Designing a nanobody against a bacterial WYL domain-containing protein

The starting design was a nanobody of 117 residues, which sat against strands and neighbouring loops of its target, a bacterial WYL domain-containing protein, mainly through CDR2 with help from CDR1 and CDR3. All structures and binding outcomes here were computed rather than measured. Residues are numbered sequentially along each chain, not by an antibody scheme.

The target: MVNTHDLIAQAIREKKQITAYYQDYFREMCPHALGTKKGKPQALFYQFGGESSKGQVFPGSDTNWRCIPIEGLVGVTIREGEWYTANNHSRAQTCIDYIEVEVSI

The starting nanobody: QVQLVESGGGLVQAGGSLRLSCAASGITVSTSDMAWYRQDPGKQRALVARILRSGYIIYDDSVKGRFTISRDNAKNTVHLQMNSLKPEDTAVYYCNAFDASTKQEYWGQGTQVTVSS

Structure prediction before any mutation:
């Protein structure tokens, strides 16, 4: 089985969706960047579906960007689907200190 | 110990219907996220349908309008009603559970669904 780091890297390179549990909520997400934050593996996601502690998540919600330490992900699955993103992610730019892989423009 | 046991698979003609069942023990269906996944040979398991403990339901686009996930809390069972079956639906179908108290995912052993043209 491919580990979580490699699945996320693959999804970024291929512009594929990721589903996973994080903090007990099922999340449908588009990964945008993978790297390290303070030496720990971390990824930037745009969550477009599933839930968060605030309930159901939809594209264009007020809190779609997720900065997630990848060790906290459970049940990571890659899949084809529509690519979701947004341009206003200034807080997301502080998610990762050293980028290993990032979506192409 | 958690156990998920699938049943209801088999051979069916295209256009037909099947109802899959997943009997759960060691976990409470009504307070868990329950799902059906499928696996094609040589591929990763793919989500078919998920019913969250909140009641929110997620379907893969290819099955919307044809498949229905439901749970029977009294029998601690989750179901997948599969209508208008196509040869492309042929796969091994797995029951899946996420238990927030253990923070773990659990899997059944799978049941084969074969749709003949």
């Amino acid at each position: 089985m491919v580990n979580t780091h490699d699945l996320i890297a693959q999804a970024i390179r291929e512009k594929k969706q990721i589903t996973a549990y994080y903090q007990d909520y099922f999340r449908e997400m588009c990964p945008h960047a993978l790297g390290t934050k303070k030496g720990k593996p971390q990824a930037l996601f745009y969550q477009f579906g599933g839930e968060s502690s605030k309930g159901q998540v939809f594209p264009g919600s007020d809190t779609n960007w997720r900065c997630i330490p990848i060790e906290g992900l459970v049940g990571v699955t890659i899949r084809e689907g529509e690519w979701y993103t947004a341009n206003n992610h200034s807080r997301a730019q502080t998610c990762i200190d050293y980028i290993e892989v990032e979506v192409s423009i | 110990q958690v156990q998920l046991v699938e049943s209801g698979g088999g051979l069916v003609q295209a256009g037909g219907s099947l109802r899959l069942s997943c009997a759960a023990s060691g976990i409470t269906v009504s307070t868990s996220d329950m799902a059906w996944y499928r696996q094609d040979p040589g591929k990763q398991r793919a989500l078919v349908a998920r019913i969250l403990r909140s009641g929110y339901i997620i379907y893969d686009d290819s099955v919307k309008g044809r498949f229905t996930i439901s749970r029977d809390n009294a029998k601690n069972t989750v179901h997948l009603q599969m209508n208008s079956l196509k040869p492309e639906d042929t796969a091994v179908y797995y029951c899946n559970a996420f238990d927030a108290s253990t923070k773990q995912e659990y899997w059944g052993q799978g049941t084969q669904v074969t749709v003949s043209s």

On the target's strands, Y21 was met by the binder's D33, R50 and F98, and F26 by its L47, R50 and I58. Among the target's loops, D24 faced the binder's R53, F98, A100 and K103, while G50, E51 and Q56 faced its L52, S54 and Y56. Each trial mutated the binder and was compared with the reference, meaning the best design so far.

Trial 1 combined F98Q and K103A in CDR3. F98 had rested against the target's Y21 and D24, and K103 had formed a salt bridge with D24. In terms of predicted binding, the pair was a large step backward from the reference. The variant could not be placed reliably on the target. Losing either the hydrophobic ring or the charge pair could have been responsible.

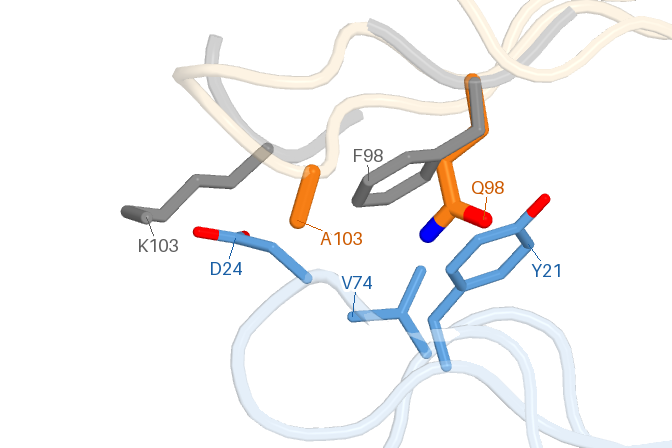
F98Q and K103A, overlaid on the reference pose near the target's Y21, D24 and V74, with old side chains gray, new ones orange and target residues blue. In every panel, a dashed line is a polar contact in that particular model; the description keeps to bonds found in a majority of the models.

Trial 2 made Y56N in CDR2, where the tyrosine had lain against the target's G50 and Q56. When it was introduced, the modelled complex was tighter. The asparagine formed a hydrogen bond to the target's E51. An amide can donate to a carboxylate, and this probably suited the polar loop better than a bulky ring did. Y56N was carried forward.

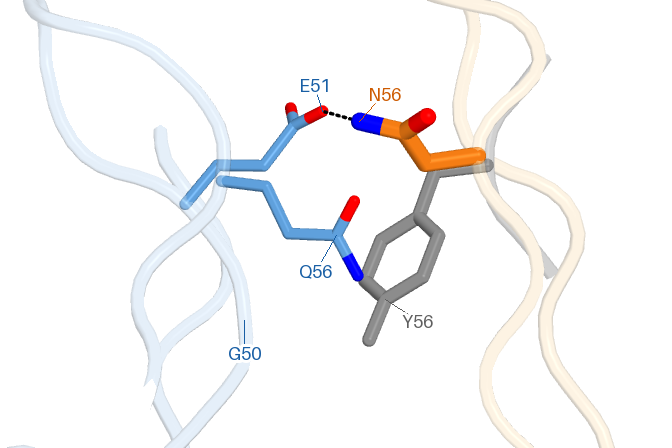
Y56N beside the target's G50, E51 and Q56.

Trial 3 paired S54A in CDR2 with F98R in CDR3. S54 had been hydrogen-bonded to the target's E51, and F98 had contacted its Y21 and D24. The model suggested that the pair greatly hindered recognition of the target. No dependable pose emerged. Alanine lacks the serine's hydroxyl and arginine put a charge in place of a hydrophobic ring, so either may have done the damage.

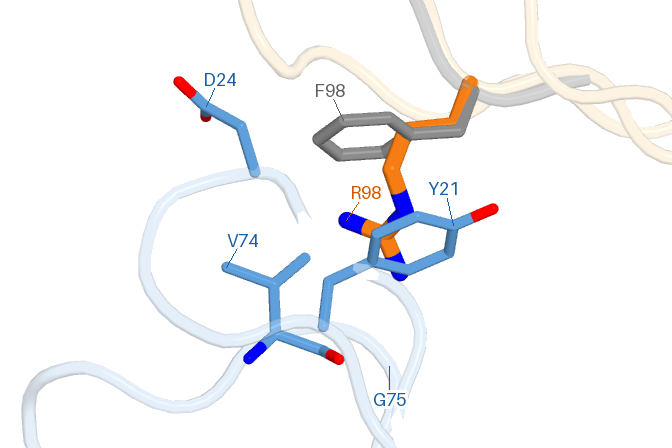
F98R, overlaid on the reference pose near the target's Y21, D24 and V74.

Trial 4 made R50P at the start of CDR2. The arginine had formed a hydrogen bond to the target's Y21 and leaned on both Y21 and F26. This variant of the reference was predicted to be a much weaker binder. Its position on the target was uncertain. Proline can neither reach across aromatic rings nor donate a hydrogen bond as arginine does, and it may also have distorted the binder's backbone.

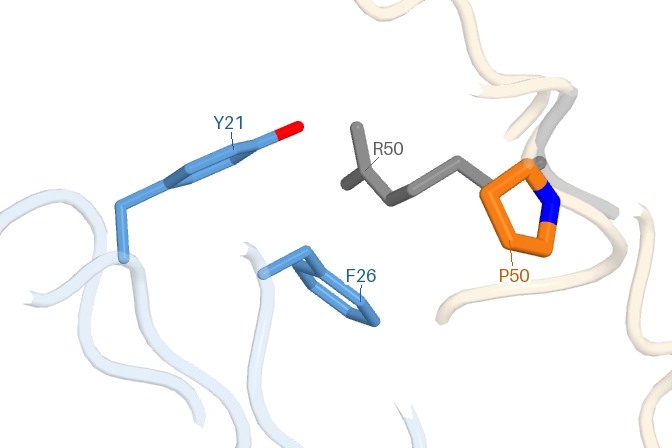
R50P, overlaid on the reference pose near the target's Y21 and F26.

Trial 5 made D33E in CDR1, where the aspartate had touched the target's Y21 and shared a hydrogen bond with it. The computed verdict was that binding worsened sharply. No trustworthy complex was found. Glutamate keeps the charge but is one carbon longer, which suggests that this site depended on the exact reach of the carboxylate.

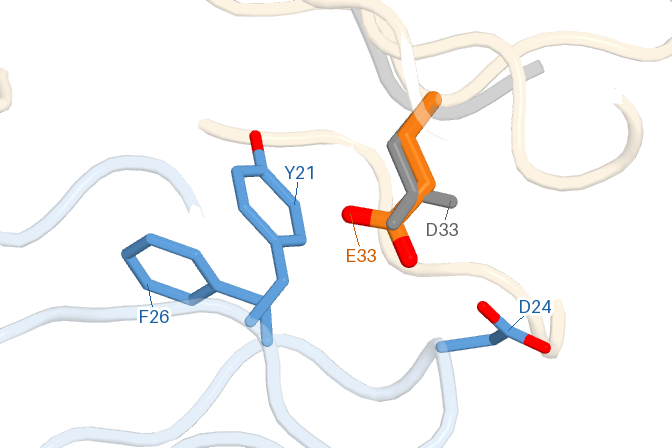
D33E with the target's Y21, D24 and F26.

Trial 6 combined N56V in CDR2 with A100R in CDR3. N56 had been hydrogen-bonded to the target's E51, and A100 had sat against its D24. For predicted binding, this was a step back from the reference. V56 touched the target's Q56 but lost the bond to E51, while R100 lay against D24 without forming a salt bridge. The missing hydrogen bond was a plausible cause, in line with trial 2, though the arginine may have contributed.

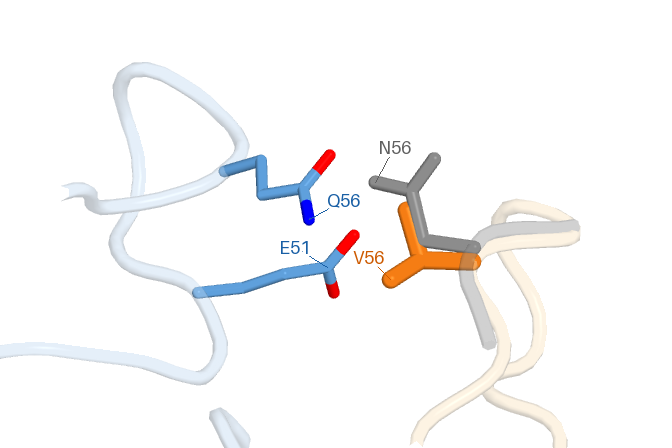
N56V beside the target's E51 and Q56.

Trial 7 made F98L alone, replacing the ring that lay against the target's Y21 and D24. With leucine there, the complex was predicted to be far weaker. The model did not settle on a pose. Hydrophobic character alone was evidently insufficient, perhaps because the smaller side chain left Y21 poorly covered.

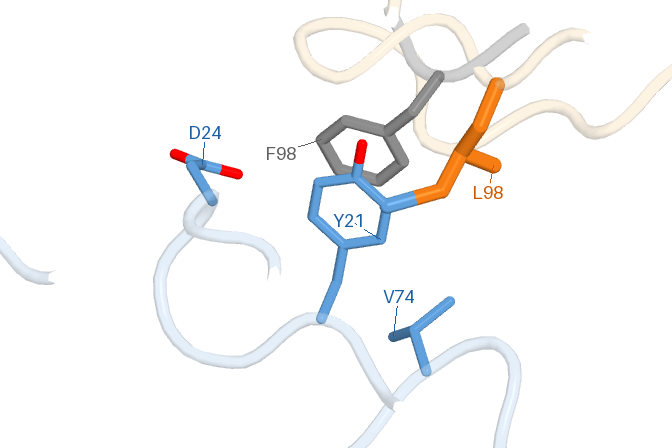
F98L with the target's Y21, D24 and V74.

Trial 8 made R53H in CDR2. The arginine had donated a hydrogen bond to the backbone of the target's D24. According to the model, the mutation severely hindered recognition. The binding mode was left unresolved. Histidine is shorter and mostly neutral, so it may have lacked the reach or the charge useful beside this acidic loop.

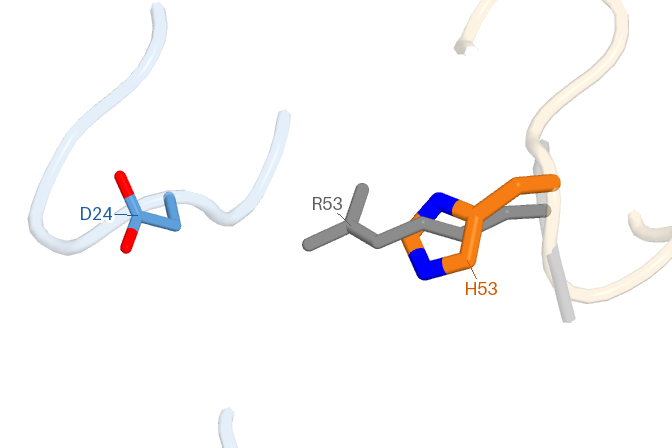
R53H near the target's D24.

Trial 9 made S54N, at the serine that was hydrogen-bonded to the target's E51. The variant was expected to bind much more weakly than the reference. It had no reliable placement. Asparagine can also donate hydrogen bonds, so the likely problem was its greater size or different geometry. The residue favored at position 56 did not transfer to a nearby position facing the same glutamate.

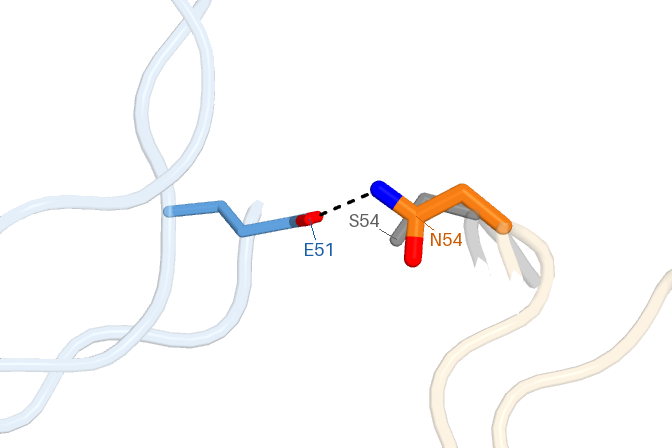
S54N near the target's E51.

Trial 10 made I58Y in CDR2, where the isoleucine had rested on the target's F26 and E28. The computed verdict was improved binding. The tyrosine kept those contacts, extended to the target's G50 and formed a hydrogen bond to its backbone. The binder's L52 also gained contact with F26, and its K103 drew against D24. A broad ring with a polar tip probably suited a site running from an aromatic residue to an accessible loop backbone. I58Y joined Y56N in the reference.

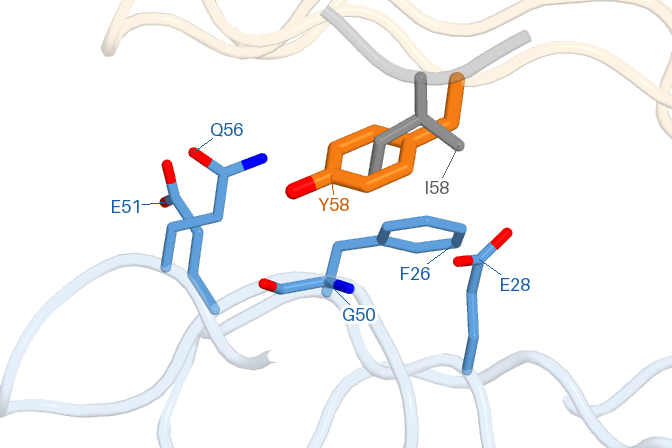
I58Y with the target's F26, E28, G50, E51 and Q56.

Trial 11 combined F98I and A100W in CDR3. F98 had contacted the target's Y21 and D24, while A100 by now only grazed D24. In terms of predicted binding, the pair was an improvement over the reference. I98 stayed against Y21, and W100 covered both Y21 and D24. The binder's framework residue D61 gained a hydrogen bond to the backbone of the target's E82. Meanwhile, the binder's R53 lost its backbone bond to D24, and its D33 and K103 lost packing contacts but kept their hydrogen bond and salt bridge, respectively.

The tryptophan may have taken over the covering role of F98, which would explain why a smaller residue at 98 was tolerated here and not in trial 7. Neither mutation was tried alone, however, so the credit belonged to the pair, and both were carried forward.

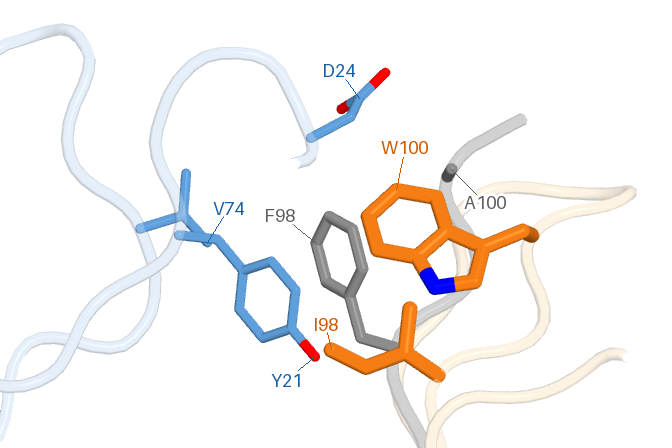
F98I and A100W with the target's Y21, D24 and V74.

Trial 12 made L52Y in CDR2, where the leucine had nestled against the target's F26 and E51. Once it was introduced, the modelled complex was much weaker. No convincing pose was obtained. The larger, more rigid tyrosine probably crowded a space that leucine already filled.

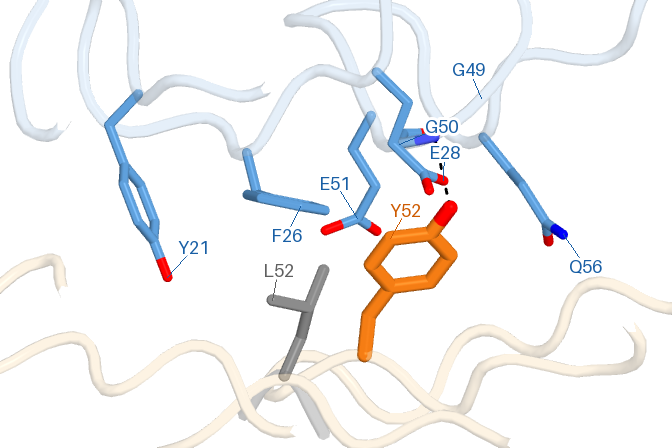
L52Y with the target's Y21, F26, E28, G50 and E51.

Trial 13 combined Y58M and Y59F in CDR2. In the current reference, Y58 lay against the target's F26, E28 and G50, with hydrogen bonds to the G50 backbone and to the target's Q56. Y59 only brushed the target's E28 and R79. The model suggested that the pair strongly impaired recognition. M58 kept the packing but lost the hydrogen bonds, and F59 had no consistent contact. Those lost bonds were the likelier cause, although Y59F could not be excluded.

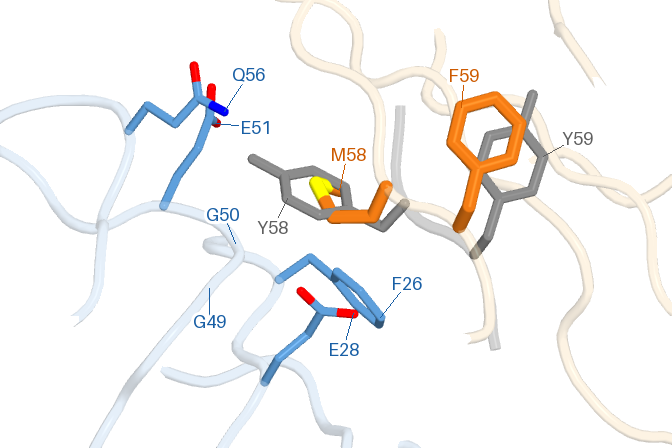
Y58M and Y59F with the target's F26, E28, G50 and Q56.

Trial 14 paired Y58R in CDR2 with I98V in CDR3. Y58 had spanned the target's F26, E28, G50 and Q56, and I98 had touched its Y21. The variant was predicted to be a far weaker binder than the reference. It adopted a different pose, in which V98 still met Y21 but R58 held no lasting contact, despite the acidic residues around its original site. Losing the tyrosine may have freed the binder to shift, but the mutations were not separated.

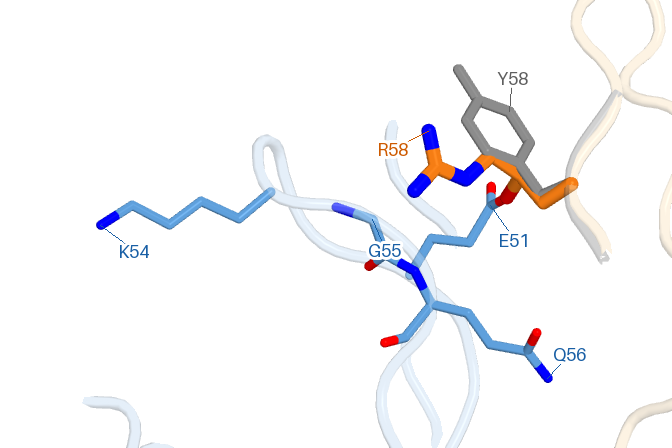
Y58R, with the reference binder overlaid on the new pose, near the target's E51, K54, G55 and Q56.

Trial 15 made Y58N alone, replacing the tyrosine that reached from the target's F26 and E28 to its G50 and Q56. The computed verdict was that binding worsened greatly. N58 still touched F26 and E28 and formed a hydrogen bond to E28, but no longer reached G50 or Q56. A nearer hydrogen bond apparently could not replace the ring and its distant hydroxyl.

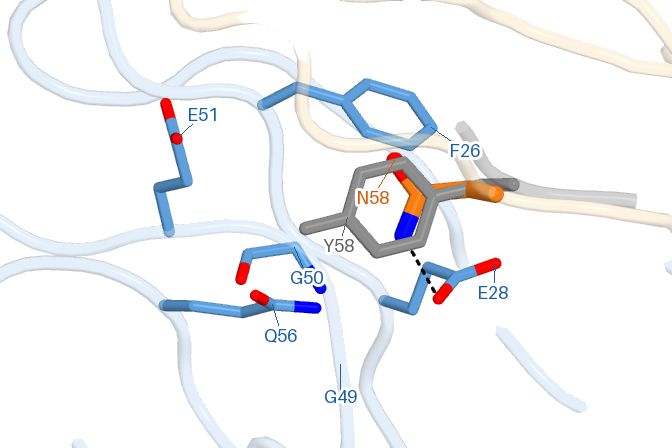
Y58N with the target's F26, E28, G50 and Q56.

Trial 16 made S54G, removing the side chain that was hydrogen-bonded to the target's E51. In predicted binding, this was a step backward from the reference. G54 made no persistent contact, and the binder's Y58 lost its hydrogen bond to the target's Q56. Together with the other variants at 54, this suggested that a small hydroxyl both engaged E51 and helped to hold CDR2 in place.

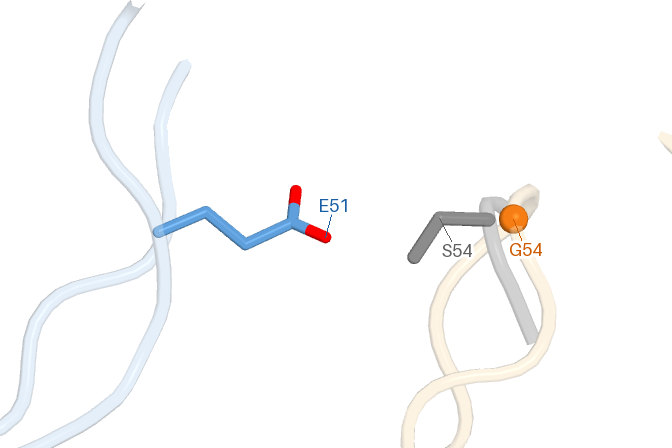
S54G near the target's E51.

The best design overall came from trial 11 and carried Y56N, I58Y, F98I and A100W. Its interface was modelled with confidence, and it was predicted to bind far better than the start.

The final nanobody: QVQLVESGGGLVQAGGSLRLSCAASGITVSTSDMAWYRQDPGKQRALVARILRSGNIYYDDSVKGRFTISRDNAKNTVHLQMNSLKPEDTAVYYCNAIDWSTKQEYWGQGTQVTVSS

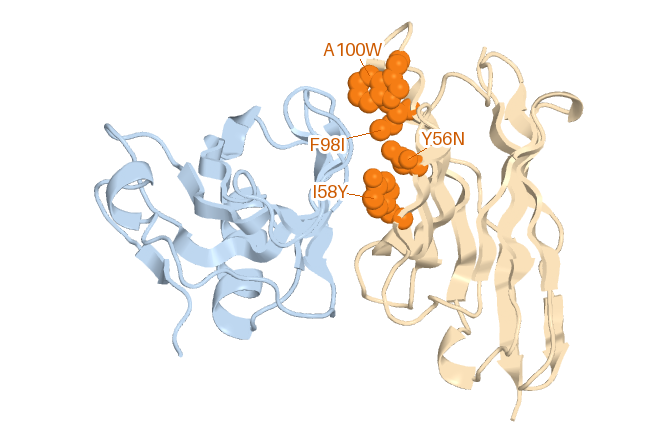
The final complex, with the target pale blue, the binder pale orange and the side chains that differ from the start shown as orange spheres.

Against this target, the predictions favor a binder that covers the aromatic Y21 and F26 and makes well-placed hydrogen bonds to the adjoining loops. At Y21, they favor the binder's short D33 and long R50 as polar partners, along with hydrophobic cover from CDR3, best supplied by I98 and W100 together. The target's D24 was met by W100 and a salt bridge from K103. At F26, they favor a compact leucine at binder position 52 and a tyrosine at 58, whose hydroxyl can reach the target's G50 and Q56. At E51, they favor small neutral donors, serine at 54 and asparagine at 56. The framework contacts from L47 and D61 were not tested by mutation.

The predictions disfavor lengthening the binder's D33, putting proline at 50, enlarging L52, replacing S54 or Y58, and giving up the ring at 98 without adding bulk nearby. They also favor arginine over histidine at 53, although its hydrogen bond was absent from the final design and the contacts did not fully explain that preference. No variant that added an arginine helped, despite the acidic surface, though each carried a second mutation. Throughout, the predictions favor side chains with the right reach and shape over those that merely have similar chemistry.